Researcher: This site on an RNA-binding S4 domain-containing protein from the Terrabacteria group mixes an exposed tryptophan with basic side chains and open loop backbone. An antibody has to cover the greasy parts while satisfying the polar ones.

The target is: MNDESQTIKLDQFLKWAGVVSTGGQAKLLIQTGEIKVNGATETRRGRKLLVGDCVMVQGETYRVELQ

The starting Fv, numbered sequentially along each chain, is: VH: QVQLVQSGAEVKKPGSSVKVSCEASGVTFYSYIYSWVRQAPGQGLEWMGGIATLANIINYAQKFQGRVTITADGLTSTVYMELSRLRSEDTAVYFCARDIYDDDDTGEAFSIWGQGTMVTVSA VL: DIQMTQSPSSLSASVGDRVTITCRASQSIYSELNWYQQKPGKAPSLLIFSASRLASGVPSRFSGSGSGTDFTLTISSLQPEDFATYYCQQDDKLPYTFGQGTKVEIK

Predicted starting complex, target first:
Amino acid sequence: MNDESQTIKLDQFLKWAGVVSTGGQAKLLIQTGEIKVNGATETRRGRKLLVGDCVMVQGETYRVELQ
Amino acid sequence: QVQLVQSGAEVKKPGSSVKVSCEASGVTFYSYIYSWVRQAPGQGLEWMGGIATLANIINYAQKFQGRVTITADGLTSTVYMELSRLRSEDTAVYFCARDIYDDDDTGEAFSIWGQGTMVTVSA
Amino acid sequence: DIQMTQSPSSLSASVGDRVTITCRASQSIYSELNWYQQKPGKAPSLLIFSASRLASGVPSRFSGSGSGTDFTLTISSLQPEDFATYYCQQDDKLPYTFGQGTKVEIK
């Protein structure tokens, strides 16, 4: 009876959207505080992202959008 | 309990296409990455591609680029894989798989697998 | 693409033996390495993820170690139900790739 919010994990989003090339690199960027989610620094690679969340990486902003 | 149920075995002629379905039960469909992995008789495992369903982000292994199409239907909680221009070397069992749920650290390990769909390509 | 090389390709061992299977990646994959067990006619099942984390329901005789390029799966005391083929797989970089497999036969 596990009901999960509709999400994508931060490191998955970065890798699958092509923002970073590897999961290890995504982990490094996140854990060193170089990633912001909705304007706040995020250090957990497993942070659950919702539709409409904005991820900032090195000055570029990426939005989680339904297709 | 979470299950991935795949469509039945298929026999195809060279040059045709096959579309295999993978229905997810018991979970929120959009929260996971679904992948397709194939295994030719007596051979190892080969990742073909996958879909991050929430954002509809699709990636294919280069070997299959242009021949494989992966789609998802959230209304039926089903992922599809279509492989075109079939050749005898495409004879394999095709598995769908879903990534692991992990509260702490992450990865995309395939924790849930479908039962596999045998696709035989013969003249 | 990242090449994954397993060793050995096959082995025979007795119930109770310690079994070690190695996996080498062609470049660093950090700790992004998974191990699967596959029995004949069945889908693979996850044993180890993130190099060393035991998947739910997997017996504690299975363990994984390593980081970077060199990884090891260990079965501390081989049981009759451990007859299977074992695969390593990297999930660091797309496309995901598997080792060629290691067949474990019980004497």

Modeller: All the structures and binding effects here are predicted by computation, not measured in a laboratory.

Researcher: The first trial is heavy-chain G26P+G50T+I57G. G26 has no lasting contact, G50 grazes target W16, and I57 lies against target F13, W16 and A17.

Modeller: This is a far poorer predicted binder than the start. T50 meets target W16, but G57 only brushes it, and heavy-chain N59 loses its hydrogen bond there. Stripping isoleucine from a hydrophobic patch probably hurts, though the mutations are not separated.

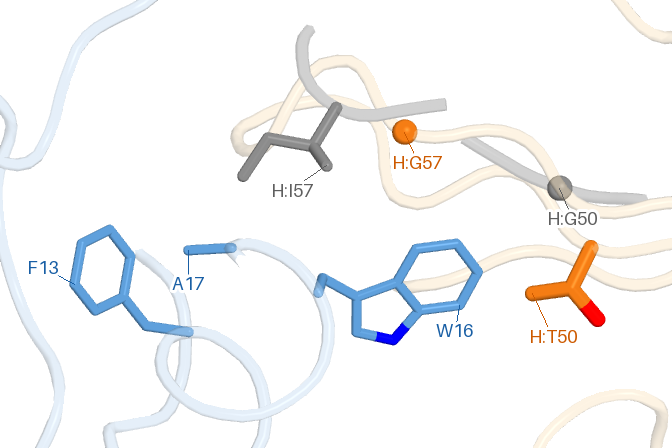
Heavy-chain I57G and G50T near target F13, W16 and A17, with old side chains gray, new ones orange and target residues blue. The close-ups each come from a single predicted structure, whose polar contacts are dashed; some don't hold up in repeat predictions, and the text doesn't count them.

Researcher: What about heavy-chain G50K+Y101K+D102L? Besides G50 near target W16, Y101 rests on target E4 and D102 skims target K9.

Modeller: The variant is a much poorer predicted binder. No reliable arrangement emerges, so its contacts cannot be read. Adding lysines and removing an acid may suit this basic site badly.

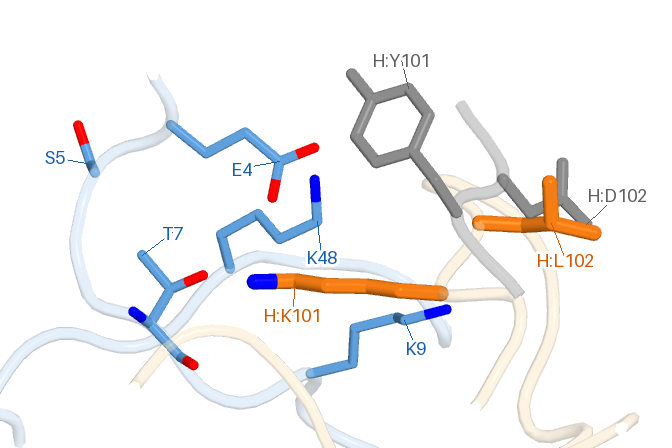
Heavy-chain Y101K and D102L overlaid on the earlier pose, with target E4, K9 and K48.

Researcher: Take heavy-chain T28L+D99E+G107Y. T28 hydrogen-bonds to target E4's backbone, D99 bonds to target Q12, and G107 grazes target K9 and Q12.

Modeller: Predicted binding is about unchanged. L28 leans on target Q6, E99 keeps the Q12 bond, and Y107 makes little contact. New backbone bonds to target Q6 and K9 may offset the losses.

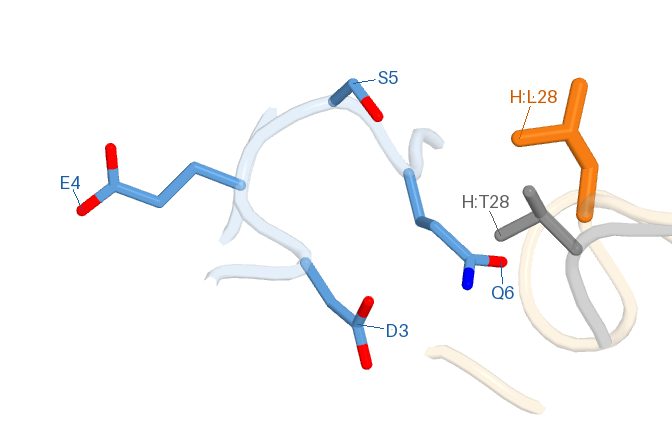
Heavy-chain T28L beside target D3, E4, S5 and Q6.

Researcher: And light-chain E32I+D92Y? E32 forms a salt bridge with target R45, while D92 touches target T22 and bonds to the G23 and G24 backbone.

Modeller: That gives a poorer predicted binder, with a shifted pose. I32 loses the salt bridge and Y92 keeps only target T22. Both acids probably provide polar anchoring that these replacements cannot.

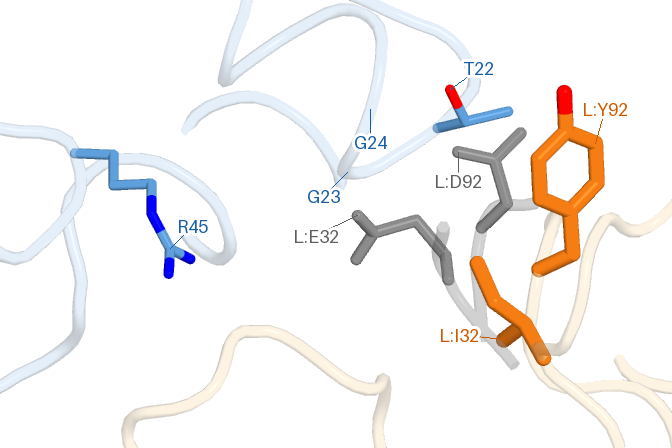
Light-chain D92Y and E32I with target T22, G23, G24 and R45.

Researcher: Next is heavy-chain Y32L+Y101T with light-chain D92N. Y32 has no persistent contact, Y101 touches target E4, and D92 holds the target's glycine loop.

Modeller: A far poorer predicted binder results, with no dependable pose. Asparagine keeps aspartate's shape but loses its charge, which may matter, although either tyrosine mutation could be responsible.

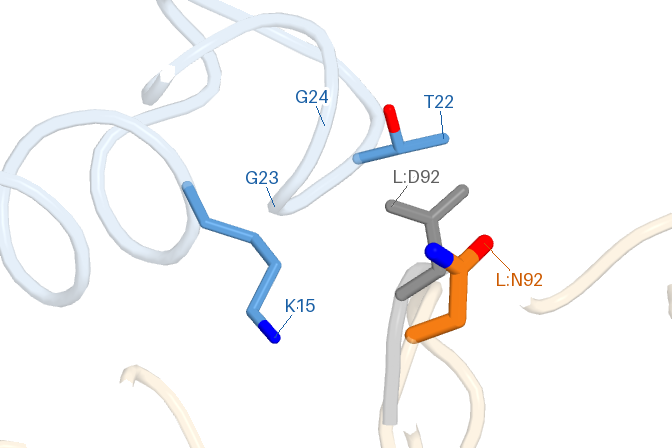
Light-chain D92N near target K15, T22, G23 and G24.

Researcher: How does heavy-chain T28L+Y30L+G50R fare? T28 contacts target E4, Y30 lies on target Q6, and G50 borders target W16.

Modeller: It is a much poorer predicted binder and docks differently. Neither leucine holds the target, and R50 bonds to target Q31 while approaching the like-charged K27. Arginine probably cannot fit beside target W16.

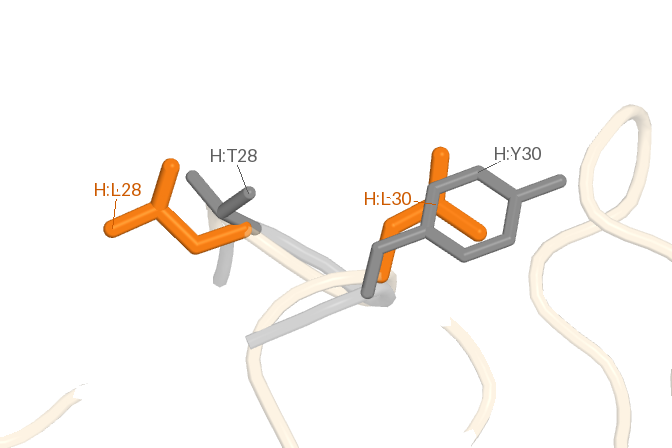
Heavy-chain T28L and Y30L, with the old binder overlaid on the new pose and no target residue near enough to draw.

Researcher: Consider heavy-chain N56H+Y101H+D105Y. The old residues touch target Q67, E4 and R45, respectively.

Modeller: This is neither a better nor a poorer predicted binder. H56 stays on target Q67, H101 grazes target K48, and Y105 makes a backbone bond to target K9. Heavy-chain T106 picks up target D11 and R45, perhaps compensating.

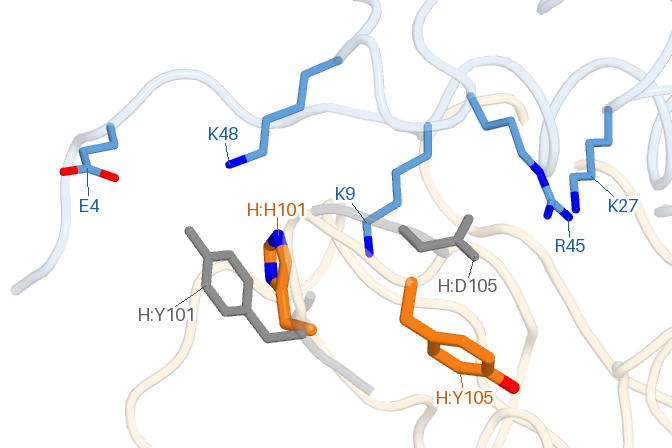
Heavy-chain D105Y and Y101H with target E4, K9, K27, R45 and K48.

Researcher: What of heavy-chain A55S+N56H+D105N? A55 skims target E65 and Q67, N56 touches Q67, and D105 meets target R45.

Modeller: Here we get a poorer predicted binder. S55 bonds to target E65's backbone and H56 keeps Q67, but N105 loses contact. Lost charge alone is an unlikely explanation, since tyrosine was tolerated at that position.

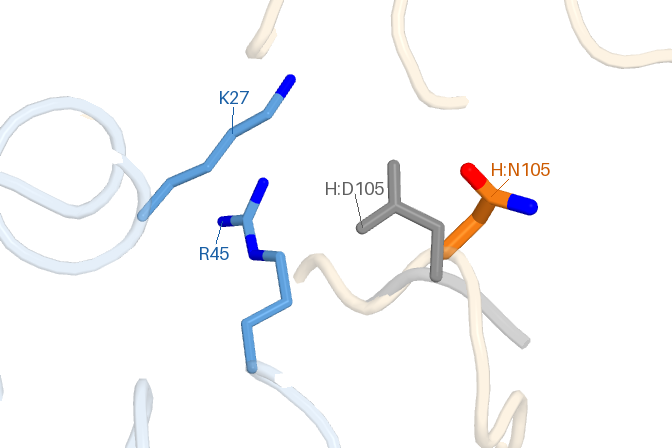
Heavy-chain D105N near target K27 and R45.

Researcher: Then heavy-chain S31Y+D105Q. S31 hydrogen-bonds to the backbone of target S5 and T7, and D105 sits against target R45.

Modeller: The pair makes a far poorer predicted binder. Y31 rests on target Q6 without serine's bonds. Q105 bonds to target K9 as the tolerated tyrosine did, so suspicion falls on the bulky ring replacing serine.

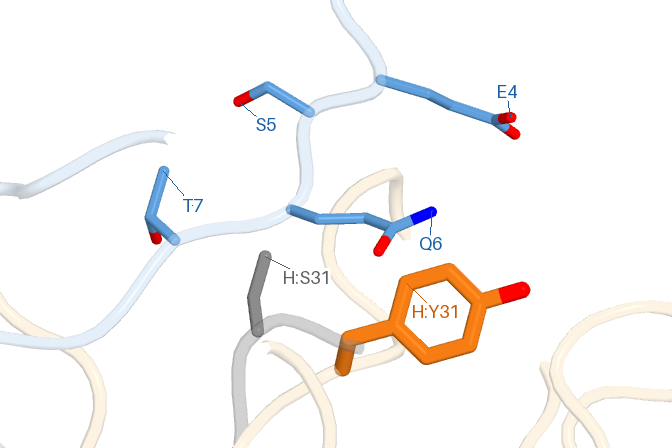
Heavy-chain S31Y along target E4, S5, Q6 and T7.

Researcher: And heavy-chain S31E+G50L+T106K? S31 binds that target backbone, G50 adjoins target W16, and T106 lightly contacts target K9 and R45.

Modeller: It comes out a much poorer predicted binder, in another pose. E31 and K106 make no lasting contact, and L50 lands on target L28. Crowding at the two small residues and repulsion of the lysine are both plausible.

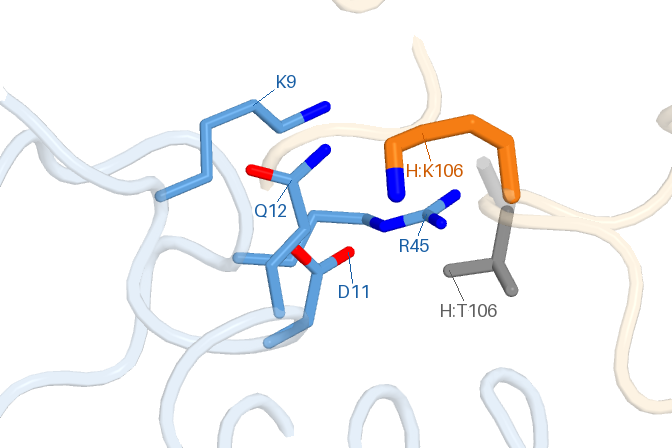
Heavy-chain T106K with target K9, D11, Q12 and R45, the old binder overlaid on the new pose.

Researcher: Take light-chain Y30T+Y96F. Y30 lies against target G24, and Y96 touches and hydrogen-bonds to target K15.

Modeller: This is a better predicted binder and becomes the current lead. T30 is out of contact, while F96 settles against target W16, and the heavy chain gains target V64 and L66. Dropping the hydroxyl may favor nonpolar contact with the tryptophan, but neither mutation appears alone.

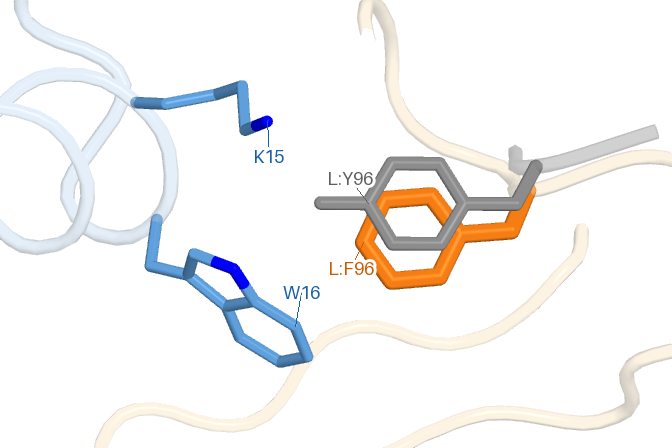
Light-chain Y96F beside target K15 and W16.

Researcher: On that lead, what about heavy-chain T28N+Y30R+G107S? T28 now lacks stable contact, Y30 touches target Q6 and L66, and G107 grazes target K9 and Q12.

Modeller: The result is a better predicted binder and takes over as the current lead. R30 lies on target Q6 and adds a backbone bond, while N28 and S107 make only glancing contacts. That bond may help, but it also appeared in variants that did not improve, so the contacts leave the gain partly unexplained.

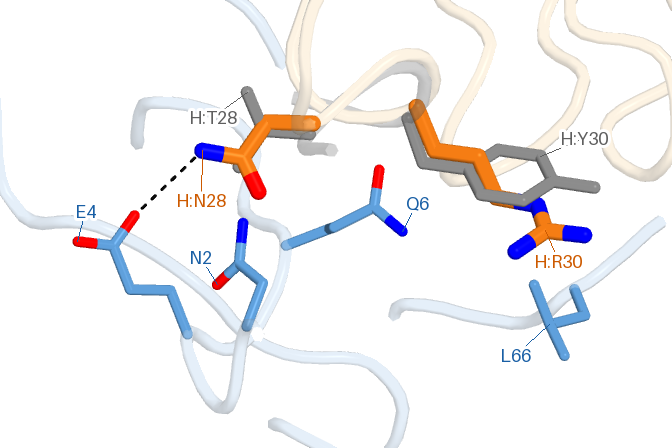
Heavy-chain Y30R and T28N with target N2, E4, Q6 and L66.

Researcher: Next is heavy-chain N56D+D99N+D103E. N56 touches target Q67, D99 now only brushes target Q12, and D103 forms a salt bridge with target K48.

Modeller: These yield a better predicted binder, and all are carried into the current lead. D56 moves onto target L66, N99 stays near Q12, and the longer E103 keeps the salt bridge. Heavy-chain W47, L54 and A55 gain target W16, V64 and E65, respectively, suggesting a closer fit.

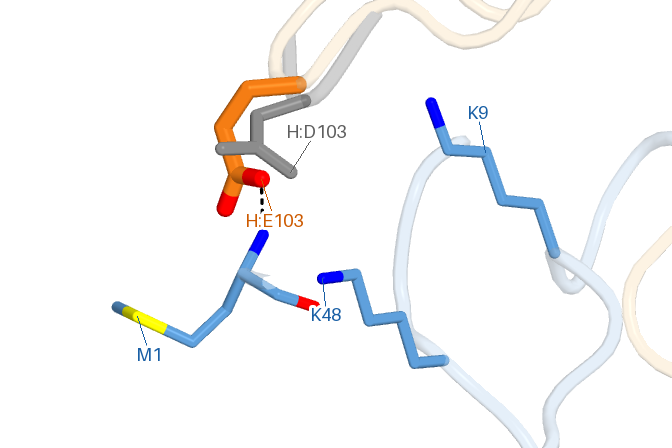
Heavy-chain D103E near target M1, K9 and K48.

Researcher: How about heavy-chain N59W+E103L? N59 rests on target W16 and bonds to its backbone, and E103 pairs with target K48.

Modeller: Against the current lead, it is a far poorer predicted binder. The antibody relocates, with W59 on target L28, L29 and T32, and L103 making a backbone bond to target K15. Losing both polar anchors while adding bulk probably undoes the original fit.

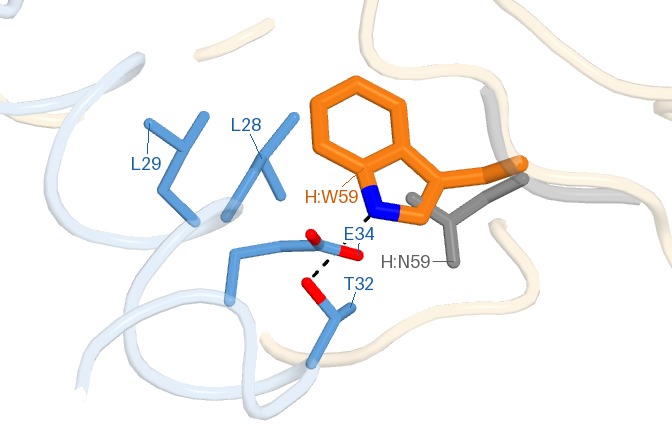
Heavy-chain N59W with target L28, L29, T32 and E34, the old binder overlaid on the new pose.

Researcher: Consider heavy-chain I33L+I51V with light-chain F96L. I33 contacts target Q12 and W16, I51 grazes W16, and F96 lies against it.

Modeller: It is an equally good predicted binder, roughly, so the current lead stays. L33 and V51 preserve their contacts, while L96 loses target W16. The ring at light-chain position 96 therefore seems dispensable in this combination.

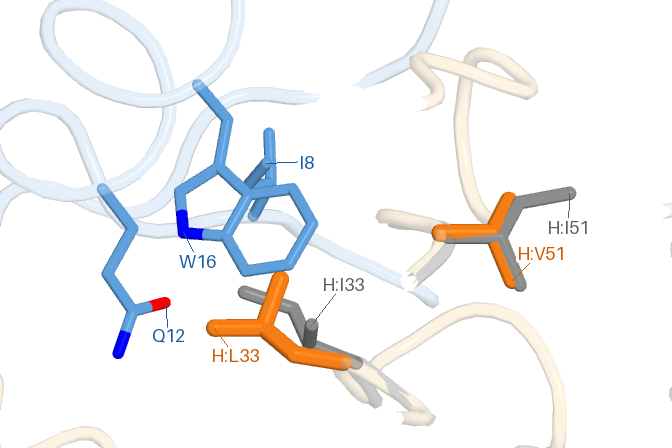
Heavy-chain I33L and I51V near target I8, Q12 and W16.

Researcher: Which design is best overall?

Modeller: The one carrying heavy-chain T28N+Y30R+N56D+D99N+D103E+G107S and light-chain Y30T+Y96F. It is a far better predicted binder than the start, with a confidently modelled interface.

Its sequence is: VH: QVQLVQSGAEVKKPGSSVKVSCEASGVNFRSYIYSWVRQAPGQGLEWMGGIATLADIINYAQKFQGRVTITADGLTSTVYMELSRLRSEDTAVYFCARNIYDEDDTSEAFSIWGQGTMVTVSA VL: DIQMTQSPSSLSASVGDRVTITCRASQSITSELNWYQQKPGKAPSLLIFSASRLASGVPSRFSGSGSGTDFTLTISSLQPEDFATYYCQQDDKLPFTFGQGTKVEIK

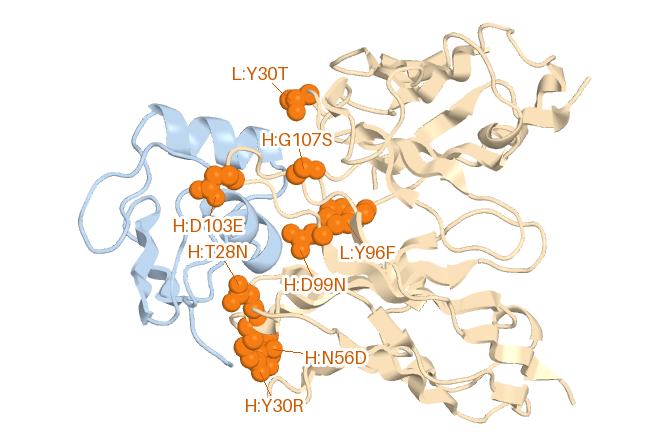
The final complex, target pale blue and binder pale orange, with side chains that differ from the start as orange spheres.

Researcher: What does this target want from a binder?

Modeller: The predictions favor a largely nonpolar enclosure for target W16, built from heavy-chain I33, W47, A52 and I57 and light-chain L94 and F96, with some room for conservative swaps. Heavy-chain L54 covers target I8, V51 and V64.

Around that core, they favor acids facing basic residues: heavy-chain E108 and E103 for target K15 and K48, and light-chain E32 for target R45. Compact polar side chains suit the exposed backbone, with heavy-chain S31 at target T7, heavy-chain N59 at target W16, and light-chain D92 at target G23 and G24.

They disfavor enlarging heavy-chain G50, S31 or N59, stripping heavy-chain I57, replacing light-chain D92, and adding lysines to the heavy-chain CDR3. Since the mutations always come in groups, each of these preferences is an inference.